Mutating an antibody Fv against a Penaeus PKNOX2-like homeobox protein

The binder covers a mostly helical surface on the putative homeobox protein PKNOX2-like from Penaeus. The patch runs from a loop and the charged start of a helix, across several nonpolar side chains, to a helical stretch near the end of the sequence. Every structure and binding outcome described here is computed rather than measured.

Target sequence: MNASLSASDSRRRTHQHPREAIEVLTAWLTEHRDHPYPDDDQKASLVRRTGLSTQQVGHWFTNARRRLLPKLRADLTKE

Starting antibody Fv: VH: QVQLQQSGTELKKPGASVKISCKATGYIFLIYHTEWIKQRPGHGLEWIGEILVLYDQINYNENFKGKATFTANTSSNTVYMQLSSLTSEDSAVYYCARSASINPHTYWGQGTLVTVSA VL: DIVMTQSQKFMSTSVGDRVSVTCKASQNVNNYFAWYQEKPGQSPKTLIYSISTRASGVPDRFTGSASGTDFTLTITNVQSEDLAEYFCQQYDSLPYTFGGGTKLEIK

Co-folded model of the target and the binder:
Amino acid sequence: MNASLSASDSRRRTHQHPREAIEVLTAWLTEHRDHPYPDDDQKASLVRRTGLSTQQVGHWFTNARRRLLPKLRADLTKE
Amino acid sequence: QVQLQQSGTELKKPGASVKISCKATGYIFLIYHTEWIKQRPGHGLEWIGEILVLYDQINYNENFKGKATFTANTSSNTVYMQLSSLTSEDSAVYYCARSASINPHTYWGQGTLVTVSA
Amino acid sequence: DIVMTQSQKFMSTSVGDRVSVTCKASQNVNNYFAWYQEKPGQSPKTLIYSISTRASGVPDRFTGSASGTDFTLTITNVQSEDLAEYFCQQYDSLPYTFGGGTKLEIK
């Protein structure tokens, strides 16, 4: 987490559960696994829901598409 | 329907190990934490730790580091907890549970009784 | 570690009564607080999460509330099936921790 996140919003950020951001992003990735690229409006919503910066959300998806999505797709297709 | 089915009762001698299974059905278990909880009579509930399989992420309560080890088999939607170097203090009912912070619906397995006696 | 204290180990009540089970956290846990019910011979089940949100299927006679780090589970119109042990839990910070439990007996 970037320590330079807005100091004026630190009170809101400190009340968010540490794993809520991961759960929000993971659920979105799971639901959109056929097209795992949020558009600008979707990214803005994820930013608000996670308390992460736009850059942090973008970086998360770049890494997740490479590292998490293959495992997720493999698990879901075995059903 | 969300269900967590645990393996059966274990009778063990001190010094042995035991491996308890927790099979998940009715949900995508990869994306939820699976937690392990110990219950001894008179000692309440003790959080052992959790595993998030999609991320290969495991968190142990410090009191159980070296005692408990979590693994998973994604082909069978099953998580495991192994308890090593068993003593009488490890005699308990062990539960697995699903949790999430957004909608923390904890679904509990039926429990696995482990009895350690000479 | 966050210590969760249920100072009353046992409570006794009668059908139709109102009873309150209390729990104190050693520090702020925000809204990451839950109550569990364990009936004799059964696994624990989640009653209330996020301080006051009832889990699916939980009757509205179970309510949760908080004042600072003091948390209360209130059961109104107590029924015989409410014979159980009640545990509080924080899930704000690792390791997650439970209270020691309160056994509710029905006269």

Binder residues carry H: for the heavy chain or L: for the light chain, and residues without a prefix belong to the target. Numbering is sequential along each chain and follows no antibody scheme. Each variant is made from the best design so far, called the template.

In the starting model, H:E35 and H:E50 form salt bridges with R19, while H:H33 and H:S99 hydrogen-bond to it. CDR-H3 meets E23 through H:S101 and H:I102. In CDR-H2, H:L54 and H:Y55 cover I22, L68 and L72, and H:D56 pairs with K71. The light chain lies around H17, R19 and E20.

Here is the call for H:E35G/H:L54G/L:D92Q: predicted binding is down. In the template, H:E35 pairs with R19, H:L54 rests against L68, K71 and L72, and L:D92 only grazes H17. The variant has no reliable placement on the target, so its contacts are unknown. Removing a charged partner and a nonpolar side chain is a plausible cause, though the mutations cannot be judged separately. The starting design remains the template.

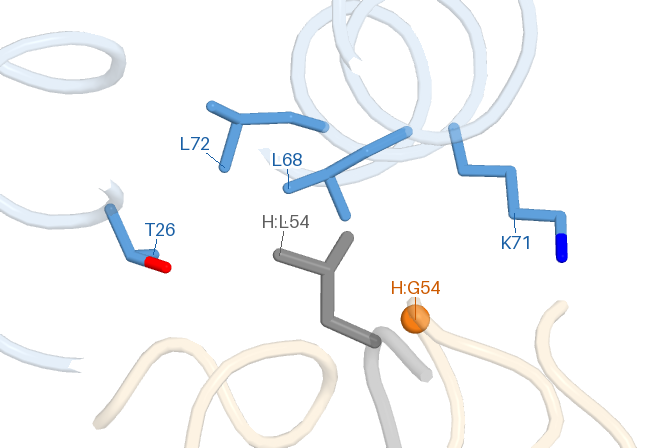
The H:L54G site is shown with the old side chain in gray, the new residue in orange, and target residues T26, L68, K71 and L72 in blue. The close-ups each come from a single predicted structure, whose polar contacts are dashed; a bond that most other predictions lack is treated as absent in the text.

Taken as a set, H:L30Y/H:S99D/L:D92T appears to strongly disfavor binding in the prediction. Beforehand, H:L30 in CDR-H1 leans on D75, H:S99 in CDR-H3 hydrogen-bonds to R19, and L:D92 skims H17. An aspartate near an arginine might look attractive, but H:E35 and H:E50 already surround R19, and another acid may crowd negative charge together. That remains a guess, since no dependable bound structure emerges. The template is unchanged.

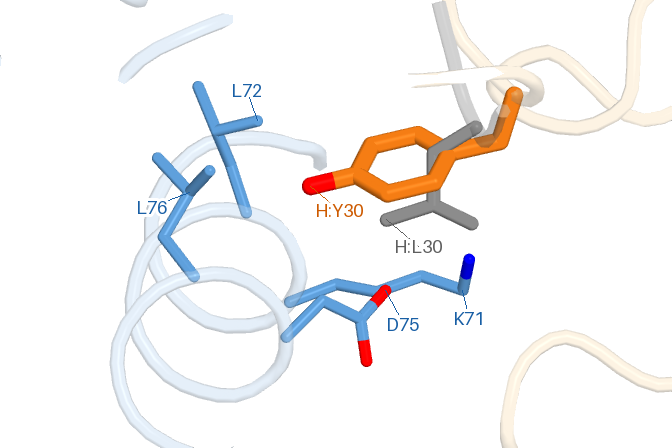
H:L30Y is shown beside K71, L72, D75 and L76.

When H:H33R/H:A100H is introduced into the template, predicted binding improves. The histidine at H:33 in CDR-H1 hydrogen-bonds to R19 and lies against it. The arginine stays against R19, despite their like charges, and forms a salt bridge with E23. In CDR-H3, H:H100 presses on E23, which the alanine hardly reaches.

Elsewhere, H:L30 gains contact with K71 and L:D92 gains a backbone hydrogen bond with H17, while the losses include the bridge from H:E35 to R19. Better engagement of E23 probably outweighs these costs, but neither mutation can take the credit alone. This variant becomes the template.

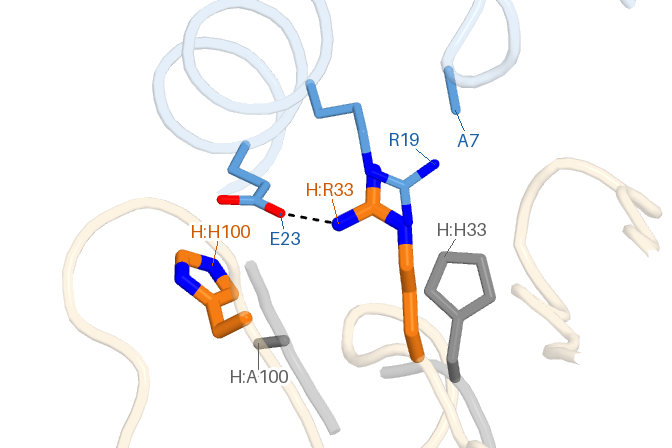
H:H33R and H:A100H are shown with R19 and E23.

For binding to the target, H:E50W is predicted to be detrimental. The CDR-H2 glutamate forms a salt bridge with R19, whereas the tryptophan finds no lasting contact. The light chain picks up contacts with R19, but H:R33 no longer rests on it and H:I102 loses its backbone hydrogen bond with E23. The acid likely helps hold R19 next to the positive H:R33, and it is kept.

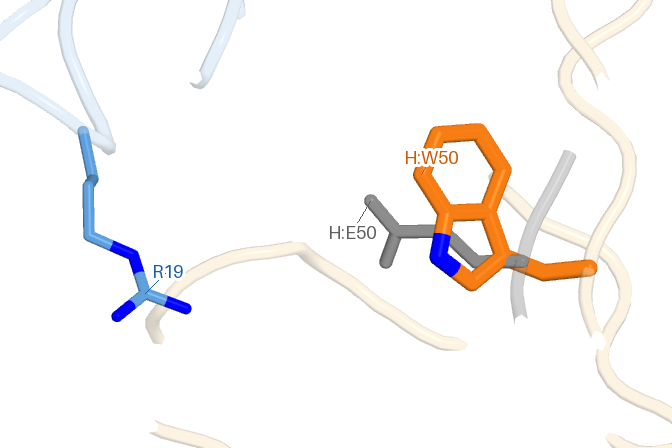
H:E50W is shown next to R19.

In the modelled complex, the H:Y55F variant binds less favorably than the template. The tyrosine touches M1, I22 and L68 and hydrogen-bonds to T26. Phenylalanine keeps I22 and L68 and reaches W60, but has no hydroxyl to offer T26, and H:I102 also loses contact with E20. Since only the hydroxyl is removed, it seems to help seat the ring on this partly polar patch. Tyrosine stays.

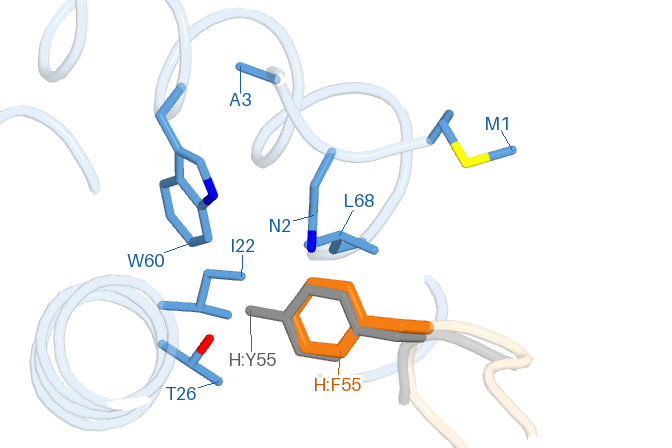
H:Y55F is shown among M1, I22, T26, W60 and L68.

The call for L:L94W is that computed binding goes down. This CDR-L3 leucine lies against R19, while the larger tryptophan only brushes it, and the backbone hydrogen bond between nearby L:D92 and H17 disappears. The rigid indole may fit poorly here and disturb the loop around it. The mutation is dropped.

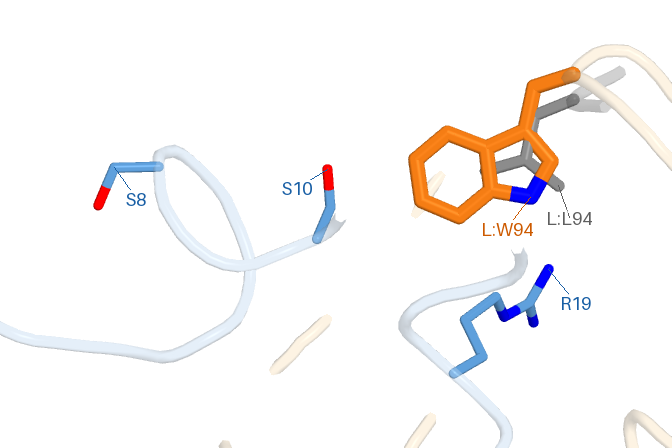
L:L94W is shown with S8, S10 and R19.

Taken together, H:R33Y/H:Y55W appears to disfavor modelled binding by a large margin. H:Y33 still lies against R19 but cannot make the arginine's salt bridge with E23. H:W55 contacts W60, giving up the tyrosine's hold on M1, I22, T26 and L68. The binder shifts on the target, restoring the bridge from H:E35 to R19 and losing backbone hydrogen bonds at E23 and H17. Relieving the like-charge contact at R19 evidently does not make up for these losses, and the template stands.

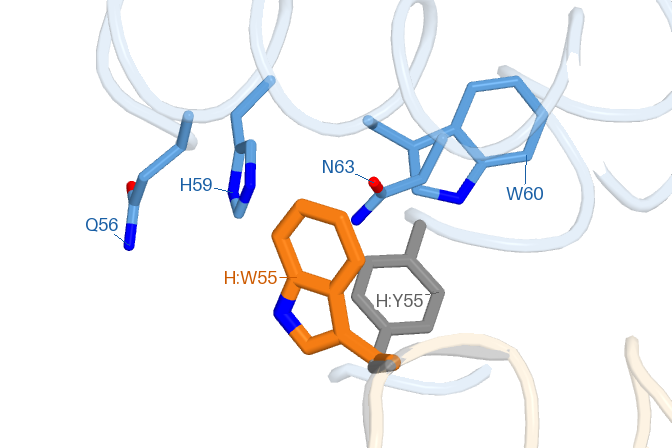
H:Y55W is shown near Q56, H59, W60 and N63, with the old binder laid onto the new pose.

When H:S101D/L:N28Y/L:Y32I enters the template, predicted binding is greatly weakened. H:S101 normally hydrogen-bonds to E23, L:Y32 in CDR-L1 covers H17 and E20 and hydrogen-bonds to the latter, and L:N28 has no consistent partner. The variant cannot be positioned with confidence. An aspartate facing E20 and E23 could be repelled, and isoleucine lacks the tyrosine's ring and hydroxyl, so either might contribute. None of these mutations is kept.

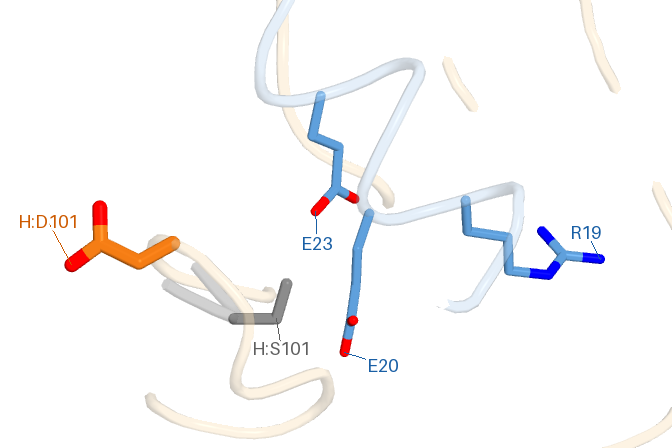
H:S101D is shown with R19, E20 and E23.

For predicted binding, H:L54F is severely detrimental. The leucine sits against L68, K71 and L72, and with phenylalanine the model settles on no trustworthy arrangement. Both side chains are nonpolar, so the likely problem is shape, with a broad, flat ring unable to occupy the space that suits a branched leucine. H:L54 is retained.

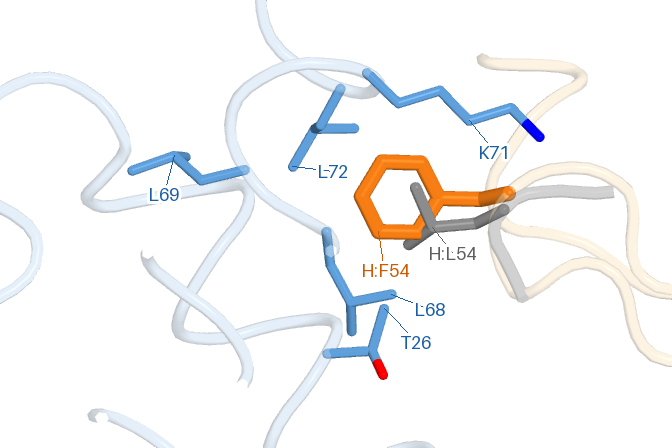
H:L54F is shown near T26, L68, L69, K71 and L72, with the variant laid onto the earlier design's pose.

In the computed complex, the H:H100S/H:I102V/L:Y96F variant binds about as favorably as the template. The smaller CDR-H3 residues make only glancing contact, H:S100 with E23 and H:V102 with E20 and E23, where their predecessors sit snugly. L:F96 trades the tyrosine's hydrogen bond to R19 for packing against it. The contacts look thinner overall and do not explain the even result. The template is not replaced.

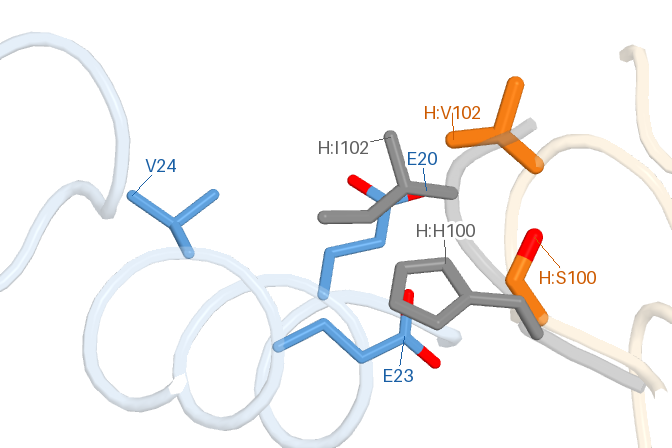
H:I102V and H:H100S are shown with E20, E23 and V24.

Here is the prediction for H:Y55W/L:Y96F: binding is down. This time tryptophan keeps the contacts with I22 and L68 and a hydrogen bond to T26, and adds W60. L:F96 rests on H17 and R19 without the former hydrogen bond. H:E35 regains its bridge to R19, but H:L30 leaves K71 and H:I102 loses its backbone bond with E23. Because L:Y96F also occurs in the preceding neutral variant, suspicion falls on the bulkier ring at H:55, though nothing isolates it. Both tyrosines stay.

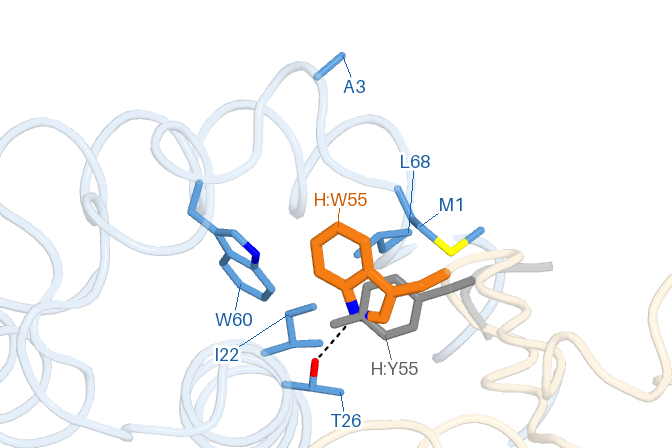
H:Y55W is shown among M1, I22, T26, W60 and L68.

Taken on its own, H:L30Q appears to disfavor binding in the model. Leucine contacts K71 and D75, while glutamine keeps only D75. Across the interface, L:Y32 lets go of E20 and the contacts around H17 rearrange. A nonpolar side chain may better suit the hydrocarbon stem of K71, although the distant changes have no obvious local cause. Leucine remains.

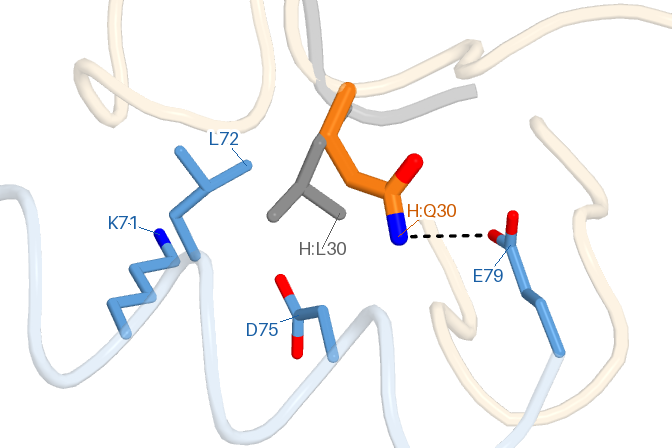
H:L30Q is shown beside K71, L72, D75 and E79.

When H:S101L is introduced into the template, computed binding is improved. Serine hydrogen-bonds to E23 through both side chain and backbone. Leucine keeps the backbone bond and spreads over R19, E20 and E23. H:R33 gains a hydrogen bond to the backbone of R19 and framework residue H:T74 a backbone bond with K78, while H:L30 slips off K71. Charged residues have nonpolar stems, and covering these seems to be worth more than the serine's hydroxyl. This variant is the new template.

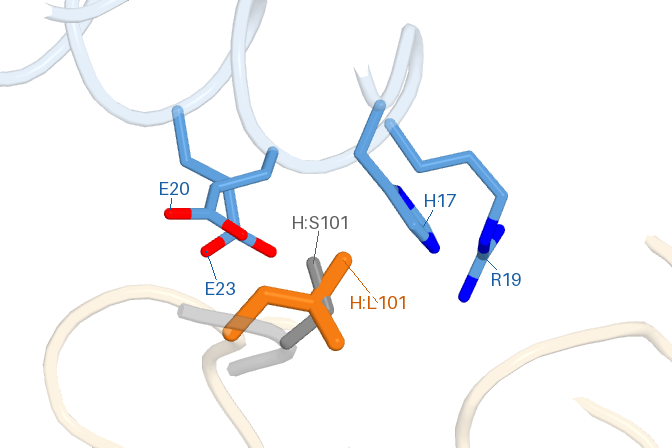
H:S101L is shown with H17, R19, E20 and E23.

For binding to the target, H:Y55R/H:D56Y/H:I102Y is predicted to be highly detrimental. Each mutation replaces an engaged residue: H:Y55 at I22, T26 and L68, H:D56 in a salt bridge with K71, and H:I102 along E20, E23 and V24. No credible complex is obtained. Removing an acid and adding an arginine near K71 may be unfavorable, as may the extra bulk in CDR-H3, but their shares are unknown. The variant is set aside.

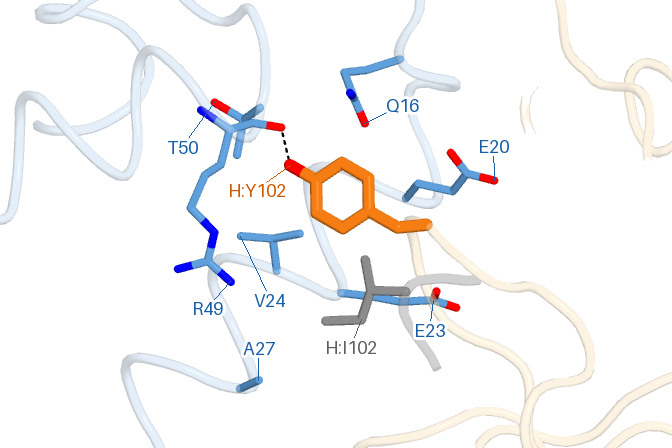
H:I102Y is shown near E20, E23, V24 and A27.

In the modelled complex, the H:V53A/H:N59T/H:H100S variant binds more favorably than the template. H:V53 in CDR-H2 scarcely meets K71 in the template, whereas alanine makes a backbone hydrogen bond with it as H:L54 loses its own. H:T59 gives up the asparagine's faint contact with R19. H:S100 replaces the histidine's packing on E23 with a hydrogen bond, and H:L30 returns to K71. The same serine hardly engages E23 in the earlier neutral variant, so its role probably depends on its neighbors. The gain belongs to the set, which is carried forward.

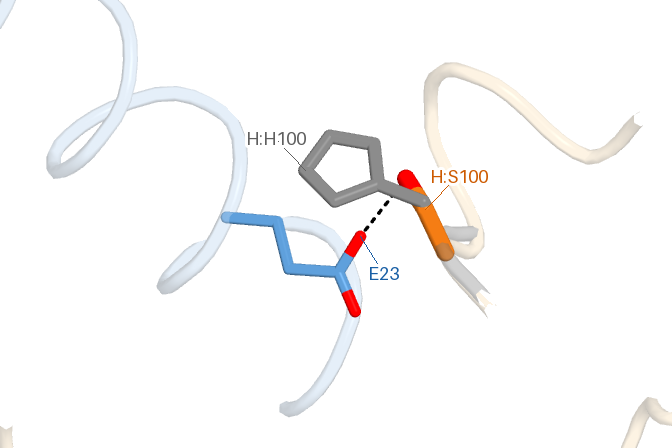
H:H100S is shown next to E23.

The best design overall carries H:H33R/H:V53A/H:N59T/H:A100S/H:S101L relative to the start. It is predicted to bind far better than the starting Fv, and its interface is modelled with confidence.

Final design: VH: QVQLQQSGTELKKPGASVKISCKATGYIFLIYRTEWIKQRPGHGLEWIGEILALYDQITYNENFKGKATFTANTSSNTVYMQLSSLTSEDSAVYYCARSSLINPHTYWGQGTLVTVSA VL: DIVMTQSQKFMSTSVGDRVSVTCKASQNVNNYFAWYQEKPGQSPKTLIYSISTRASGVPDRFTGSASGTDFTLTITNVQSEDLAEYFCQQYDSLPYTFGGGTKLEIK

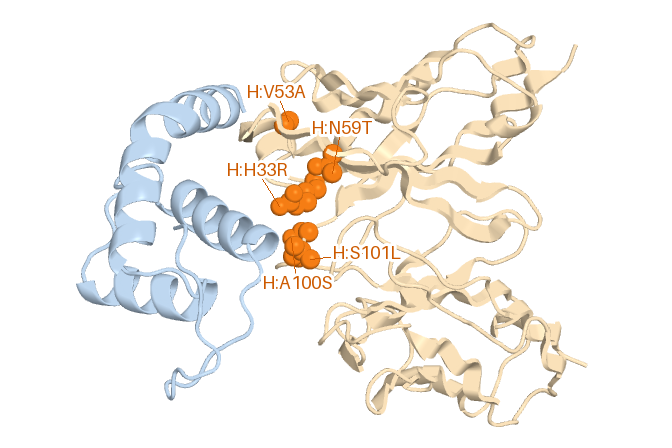
The whole final complex is shown with the target in pale blue, the binder in pale orange, and the side chains that differ from the start as orange spheres.

At the charged end of the site, the predictions favor pairing the target's charges and covering their stems. That means an acid at H:50 for R19, and leucine at H:101 across R19, E20 and E23, each supported by a single mutation. Arginine at H:33 and serine at H:100 engage E23, though their support comes only from combined changes. H:I102, L:Y32, L:L94 and L:Y96 complete the cover from H17 to V24.

At the other end, the predictions favor closely fitted nonpolar side chains with polar partners alongside. These are leucine at H:54 against L68, K71 and L72, leucine at H:30 near K71 and D75, and tyrosine at H:55 with its hydroxyl on T26, while H:D56 pairs with K71. They argue against tryptophan at H:50 or L:94, phenylalanine at H:54 or H:55, and glutamine at H:30. With less certainty, because these mutations come in groups, they also argue against tryptophan at H:55 and added acids at H:99 or H:101.